The target was thymidine kinase 2, mitochondrial-like isoform X1, from Notothenia coriiceps.

Target sequence: MHCACVSGNNSPYQQSAPVRMMERSIFSAKYIFVENLYRSGKMPEVDFAVLSEWFDWITTNIFIPVDLIVYLQTSPQTCHERLKQRSREEEKVIPLEYLESIHQLHEDWLIKKSSSPLPAPVLVIPADQNLQEMLHQYKENRDKILTASSL

Starting minibinder sequence: DPPPAISARFRALAEVLAERRSGSSREILVRSLELAIRDLREIKRLAEGGDPELADGYRFFLDMLEAQRDQFYSVSSQ

Folding the sequences together gives this model.
Amino acid sequence: MHCACVSGNNSPYQQSAPVRMMERSIFSAKYIFVENLYRSGKMPEVDFAVLSEWFDWITTNIFIPVDLIVYLQTSPQTCHERLKQRSREEEKVIPLEYLESIHQLHEDWLIKKSSSPLPAPVLVIPADQNLQEMLHQYKENRDKILTASSL
Amino acid sequence: DPPPAISARFRALAEVLAERRSGSSREILVRSLELAIRDLREIKRLAEGGDPELADGYRFFLDMLEAQRDQFYSVSSQ
Repeated sequence: MHCACVSGNNSPYQQSAPVRMMERSIFSAKYIFVENLYRSGKMPEVDFAVLSEWFDWITTNIFIPVDLIVYLQTSPQTCHERLKQRSREEEKVIPLEYLESIHQLHEDWLIKKSSSPLPAPVLVIPADQNLQEMLHQYKENRDKILTASSL
Repeated sequence: DPPPAISARFRALAEVLAERRSGSSREILVRSLELAIRDLREIKRLAEGGDPELADGYRFFLDMLEAQRDQFYSVSSQ
């Protein structure tokens, strides 16, 4: 997924804090991508049930430390446009409808907080703007987040 | 109807989960994660040749499980 999604632990100052952030993780794999496959009818119900039972057991019995979820909030239209710019020619174009479905699952989970449990607090960084502004916002907010979570 | 191998895996999963809830050791937890990875790999193998999006979904979930298992192995040497 090229669109800005949930990003995980990344610290250039490793000695400053032992903070674990969620990047491509088992939570986003289950709550976003597996959920989409199930709701769209592509995943058989038995497979979803088996996967869900393992997921529930693993997340209940194995401590998976996530200290912060960073959501790079990008509209489906911006994501679609960025993907088009990358693959100028040959395309296997990811349909806008798919990006809209994935986006809505992110919003329901990370913004509305209505669909699935949150293993950590969420920092939302709007990412429709250019990359330099996003990196600036990440640096500013990363330091605030790491300071707040250690208090 | 699901293939018989998937039905047998679902029953085996339920038995393992029931047995492992009484265990507390790190070894039991890692073994349970290994069984989950094995079972889901078989489901993925049976789904190969079908919808590429579905196969990619199983692969992504398995990659996350394998990453979690690898973290346990790196800590289990403590």

All structures and binding outcomes described here were computed predictions, not laboratory measurements.

## Candidate 1: L13P

Binder Leu13, in helix 1, became proline. It had no assignable contacts, since the starting design could not be reliably placed on the target. In this binder, L13P was a large predicted improvement, and the candidate became the working design. Pro13 lay against target Glu53, Trp54 and Trp57. Its rigid ring may have both defined the start of the helix and suited the flat tryptophan surfaces.

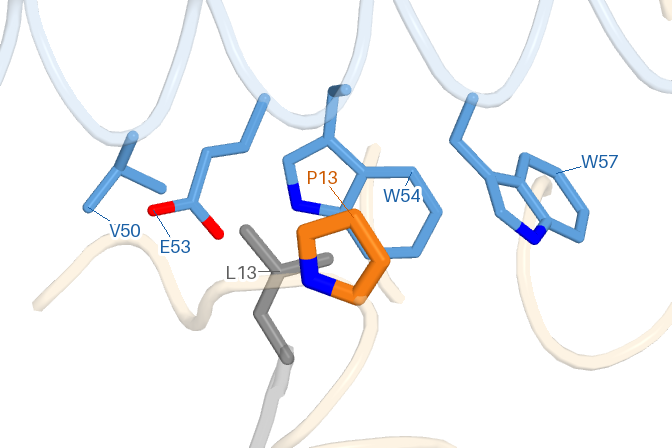
L13P, with the old side chain in gray, the new one in orange, and target Val50, Glu53, Trp54 and Trp57 in blue. The close-ups each come from a single predicted structure, whose polar contacts are dashed; the text counts only contacts that most of the models share.

## Candidate 2: M64Q

Glutamine replaced binder Met64, which reached from helix 3 to target Arg24, Ser25 and Ile26. Against the working design, the predicted outcome was a loss. No dependable binding mode remained, suggesting that this design relied on methionine's nonpolar contact.

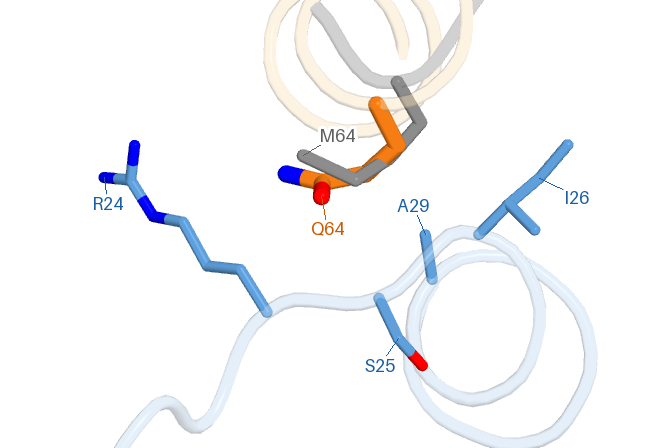
M64Q beside target Arg24, Ser25, Ile26 and Ala29.

## Candidate 3: V16Y

Binder Val16, resting on target Trp54 from helix 1, became tyrosine. The result was modelled as a far looser binder than the working design. Its placement became uncertain, perhaps because the large ring could not fit where valine had.

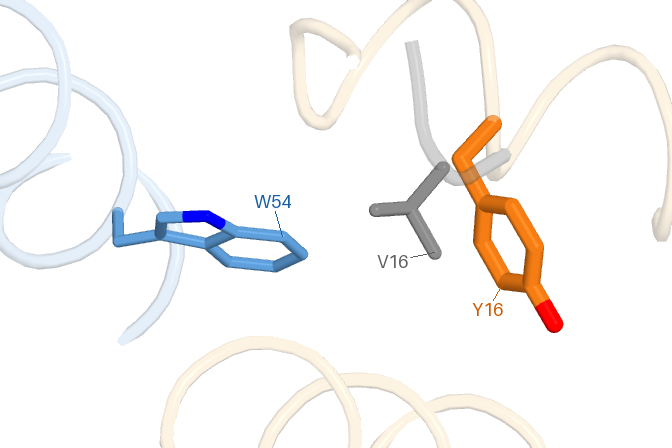
V16Y beside target Trp54.

## Candidate 4: L54Y

Tyrosine replaced binder Leu54 of helix 3, which touched target Leu37, Lys42 and Met43. Affinity was estimated to be far below that of the working design. The complex had no reliable arrangement, possibly because this patch accommodated leucine but not a longer, rigid ring.

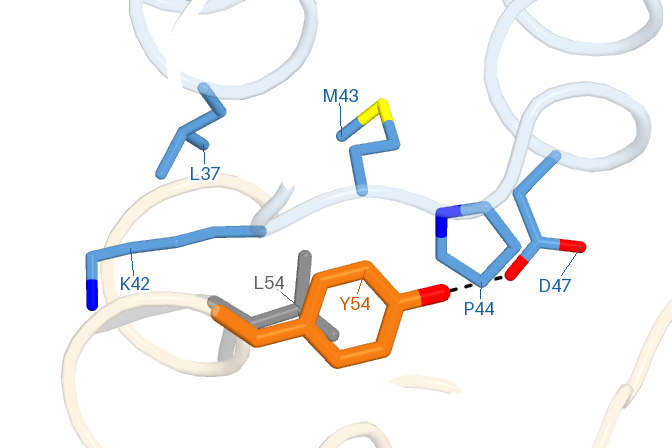
L54Y among target Leu37, Lys42, Met43, Pro44 and Asp47.

## Candidate 5: Q71R

Binder Gln71, in helix 3 with no consistent target contact, became arginine. The prediction read as probably a better binder, and Q71R joined L13P in the working design. Arg71 only grazed target Phe63. Its reach or charge may have helped, but so faint a contact explained little.

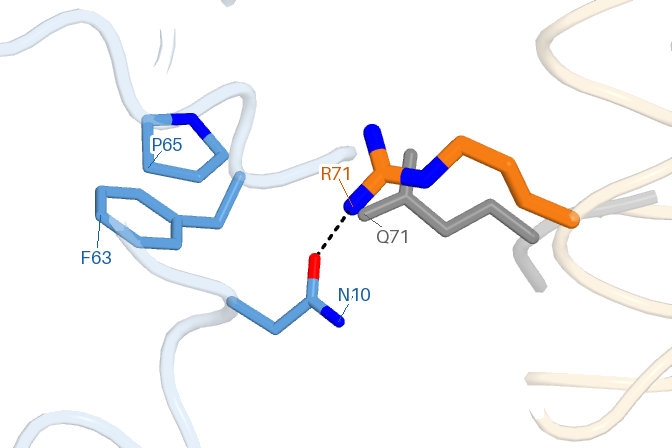
Q71R with target Asn10, Phe63 and Pro65.

## Candidate 6: L35V

Binder Leu35, in helix 2 without a regular partner on the target, was shortened to valine. Introduced here, L35V improved predicted binding and was carried forward. Val35 made no lasting target contact either, so the contacts left the gain unexplained.

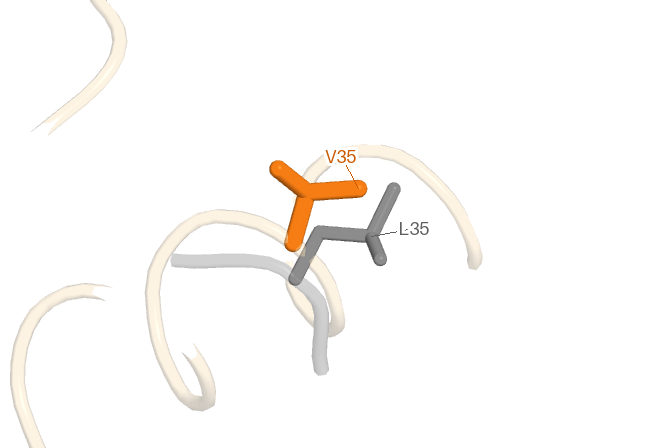
L35V, with no target residue near enough to draw.

## Candidate 7: M64Q

Binder Met64, still against target Arg24, Ser25 and Ile26, again became glutamine, now alongside Q71R and L35V. Relative to the working design, the computed outcome was a wash, and methionine stayed. Gln64 touched target Ser25 and Ile26 and hydrogen-bonded to the Ile26 backbone, while binder Asp63 lost its salt bridge to target Arg24. The intervening changes had apparently made glutamine easier to tolerate.

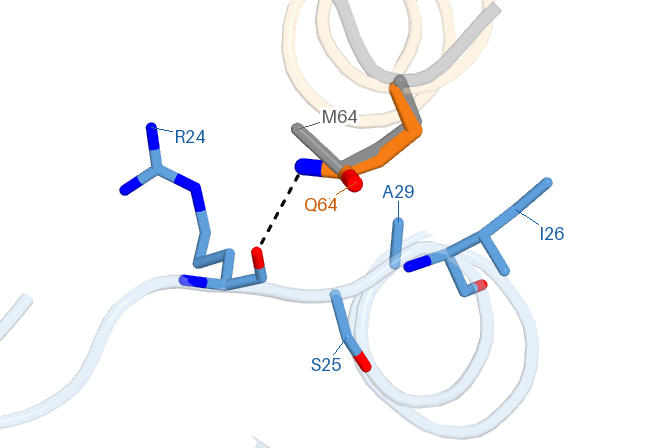
M64Q with target Arg24, Ser25, Ile26 and Ala29.

## Candidate 8: L65F

Phenylalanine replaced binder Leu65 of helix 3, which just brushed target Ile58. The resulting binder was predicted to hold more loosely than the working design. Phe65 met target Ile26, Trp54 and Ile58. Binder Tyr58 also gained target Leu51, and binder Phe61 gained target Ala29 and Lys30. The added contacts did not explain the loss, though the ring may have strained neighboring packing.

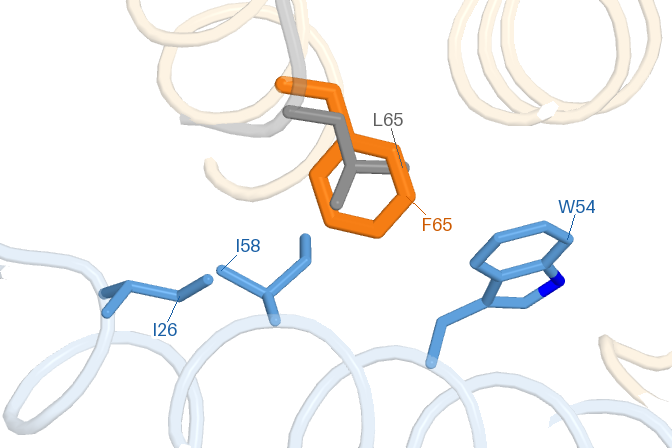
L65F near target Ile26, Trp54 and Ile58.

## Candidate 9: I6A

Binder Ile6, a loop residue with no persistent target contact, became alanine. Estimated affinity stayed close to that of the working design, and the change was not kept. Ala6 was equally unengaged, which probably explained the indifference.

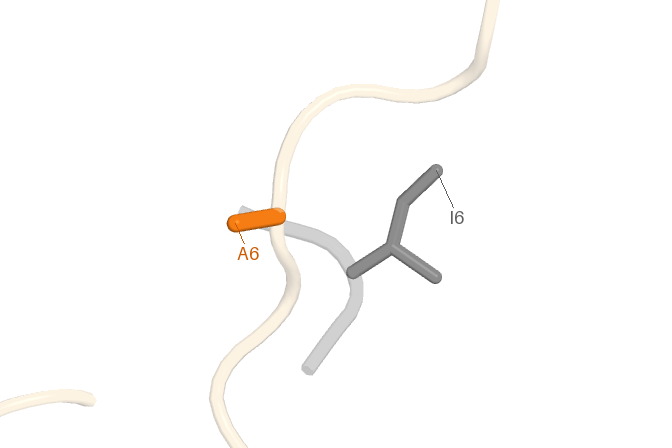
I6A, with no target residue within drawing range.

## Candidate 10: F60I

Isoleucine replaced binder Phe60, which lay in helix 3 against target Arg24, Ala29 and Phe33. The prediction marked this as probably neutral, and phenylalanine stayed. Ile60 gave up target Arg24 but kept Ala29 and Phe33, so a smaller hydrophobic group seemed sufficient.

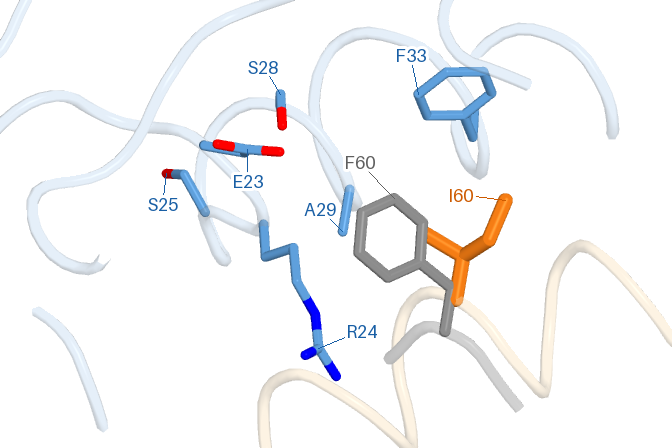
F60I near target Arg24, Ser28, Ala29 and Phe33.

## Candidate 11: A36D

Binder Ala36, touching target Trp54 from helix 2, became aspartate. In this binder, A36D was a large predicted setback. Asp36 hydrogen-bonded to target Trp54, and the binder moved. Its Leu33, Leu40 and Leu54 picked up target Trp54, Leu51 and Leu37, respectively, but its Phe10 left target Leu51 and Trp54, and its Arg11 lost a backbone hydrogen bond to that tryptophan. A carboxylate is costly to bury and probably disrupted this nonpolar cluster.

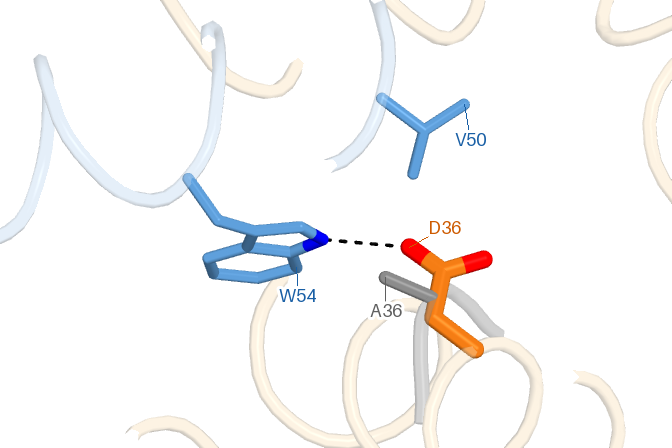
A36D near target Val50 and Trp54, with the old binder superimposed on the new pose.

## Candidate 12: M64Y

Tyrosine replaced binder Met64 at its contact with target Arg24, Ser25 and Ile26. Compared with the working design, the modelled outcome was a heavy loss. Tyr64 kept only target Ile26, and the binder repositioned. Its Pro2, Val35 and Tyr58 gained target Val46, Trp54 and Leu51, respectively, while its Phe10, Arg11 and Ala12 lost their respective links to target Leu51, Trp54 and Val50. The site probably suited a slender, flexible chain better than a ring.

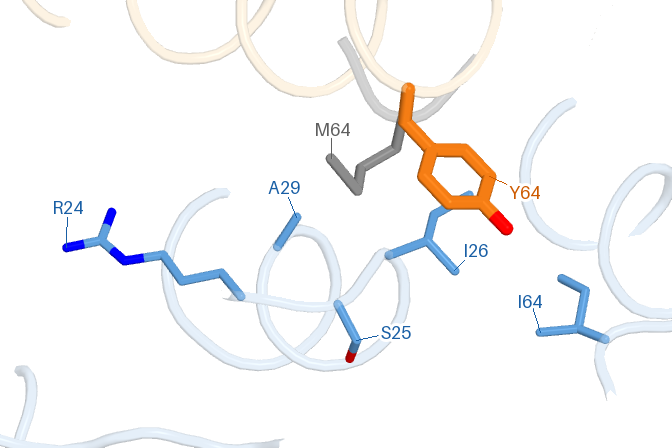
M64Y among target Arg24, Ser25, Ile26, Ala29 and Ile64.

## Candidate 13: Q68K

Binder Gln68, resting on target Ile62 from helix 3, became lysine. This candidate was predicted to bind much more loosely than the working design. Lys68 retained target Ile62 and added a hydrogen bond to the backbone of target Phe63. These contacts did not account for the drop, although charge beside a nonpolar patch may have been costly.

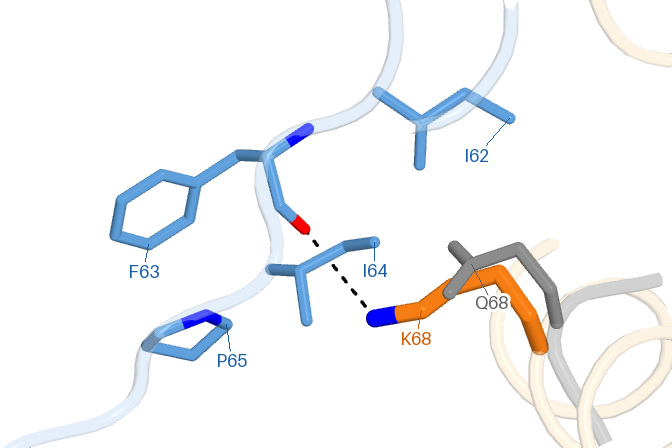
Q68K beside target Ile62, Phe63, Ile64 and Pro65.

## Candidate 14: Q68W

The same binder Gln68, against target Ile62, next became tryptophan. Its affinity was estimated to be lower than that of the working design. Trp68 covered target Ile62 and Ile64, and binder Leu29 also reached that Ile62. However, binder Ala12 and Ser32 parted from target Val50 and Trp57, respectively, suggesting that bulk here disturbed the fit elsewhere.

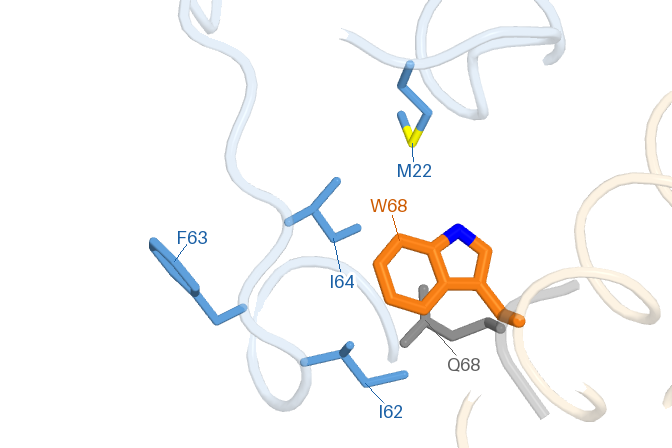
Q68W with target Met22, Ile62, Phe63 and Ile64.

## Candidate 15: F60M

Methionine replaced binder Phe60, the neighbor of target Arg24, Ala29 and Phe33. The computed verdict was probably a neutral change, and it was not adopted. Met60 held only target Phe33, and the salt bridge from binder Asp63 to target Arg24 disappeared. As with isoleucine, hydrophobic contact with target Phe33 appeared to be enough.

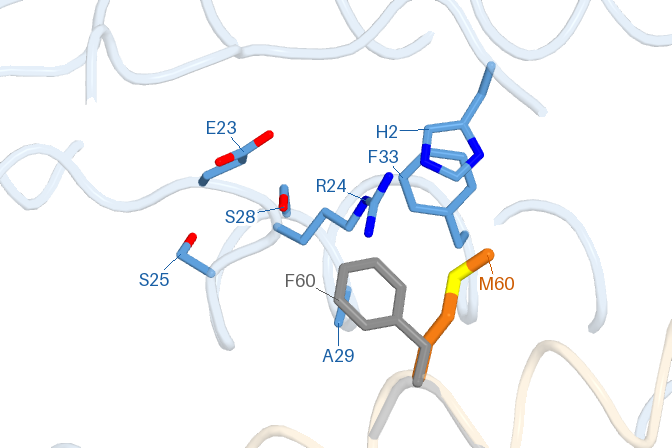
F60M near target Arg24, Ser28, Ala29 and Phe33.

## Candidate 16: A12F

Binder Ala12, a loop residue touching target Val50, became phenylalanine. Introduced here, A12F was about neutral for predicted binding and was left out. Phe12 spread across target Ala49, Val50 and Glu53, but binder Pro13 lost target Trp57, and binder Asp63 lost its bridge to target Arg24. Gains and losses may have cancelled.

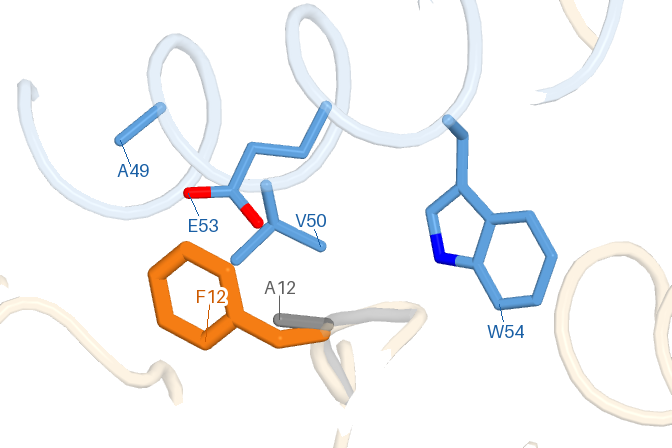
A12F beside target Ala49, Val50, Glu53 and Trp54.

## Candidate 17: F10L

Leucine replaced binder Phe10, which sat in a loop against target Val50, Leu51 and Trp54. Against the working design, the predicted outcome was a large loss. Leu10 kept target Val50 and Leu51 but missed Trp54. Binder Ala12 also lost target Val50, while binder Tyr58 gained target Leu51. The aromatic ring's reach to the tryptophan probably mattered.

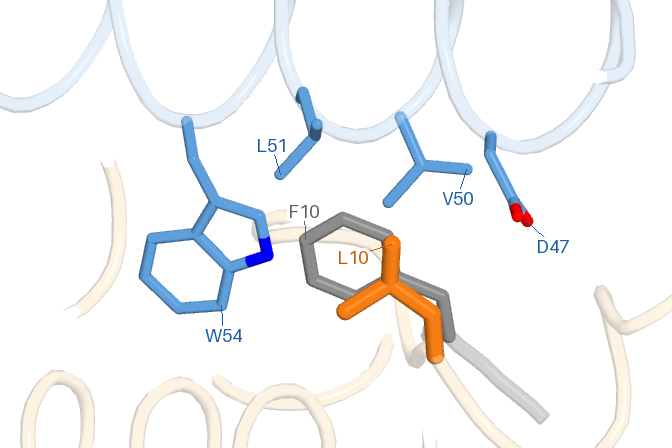
F10L with target Asp47, Val50, Leu51 and Trp54.

## Candidate 18: D51E

Binder Asp51, a loop residue salt-bridged to target Lys42, was lengthened to glutamate. The result was modelled as a looser binder than the working design. Glu51 found no stable partner on the target, and binder Leu54 also lost target Lys42. With charge unchanged, the extra methylene had probably misplaced the carboxylate.

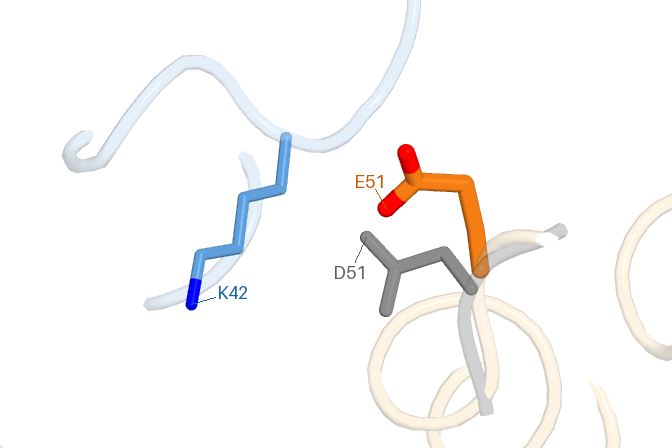
D51E beside target Lys42.

## Candidate 19: R11I

Isoleucine replaced binder Arg11, whose loop backbone hydrogen-bonded to target Trp54. Affinity was estimated to be far lower than that of the working design. The binder could no longer be placed with confidence. A beta-branched side chain may have distorted the loop, though the loss of charge could also have contributed.

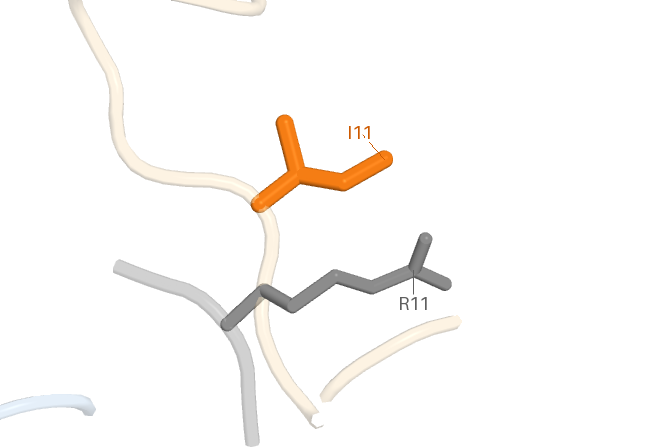
R11I, with no target residue close enough to show.

## The final design

The best design overall was candidate 6, L13P+L35V+Q71R. It was predicted to bind far better than the start, with a confidently modelled interface.

Final sequence: DPPPAISARFRAPAEVLAERRSGSSREILVRSLEVAIRDLREIKRLAEGGDPELADGYRFFLDMLEAQRDRFYSVSSQ

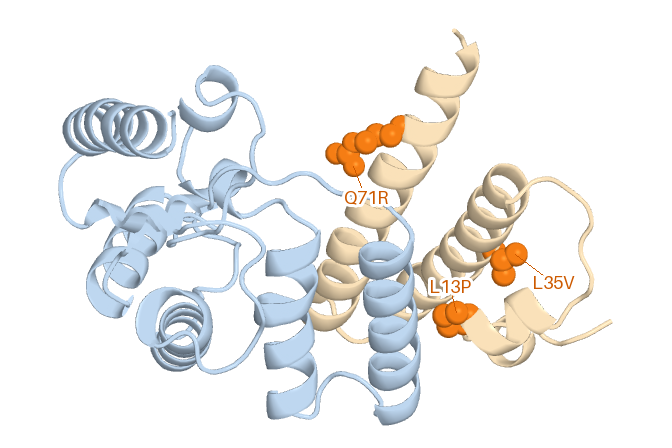
The final complex, with the target in pale blue, the binder in pale orange, and the side chains from L13P+L35V+Q71R as orange spheres.

## What this target wanted

The predictions favored a close, largely nonpolar fit around target Trp54 and Trp57. On the binder, this meant aromatic Phe10, the backbone hydrogen bond of Arg11, rigid Pro13 and compact Val16 and Ala36. Binder Leu17, Leu29 and Ser32 also lined this patch but were never varied.

Near target Lys42 and Met43, the models preferred the binder's short acidic Asp51 and aliphatic Leu54. Further along binder helix 3, they favored a hydrophobic residue at 60, a flexible chain at 64 (methionine most reliably), leucine at 65, neutral glutamine at 68 and arginine at 71. Binder Glu53, Tyr58, Phe61 and Phe72 made further, untested contacts. The binder's Asp63 salt bridge seemed dispensable, and its Val35 helped without a steady contact.

The predictions disfavored larger rings at binder positions 16, 54, 64, 65 and 68, aspartate at 36, lysine at 68 and a longer acid at 51. They also disfavored changes that pulled binder Phe10 or Arg11 away from target Trp54, even when new contacts formed elsewhere.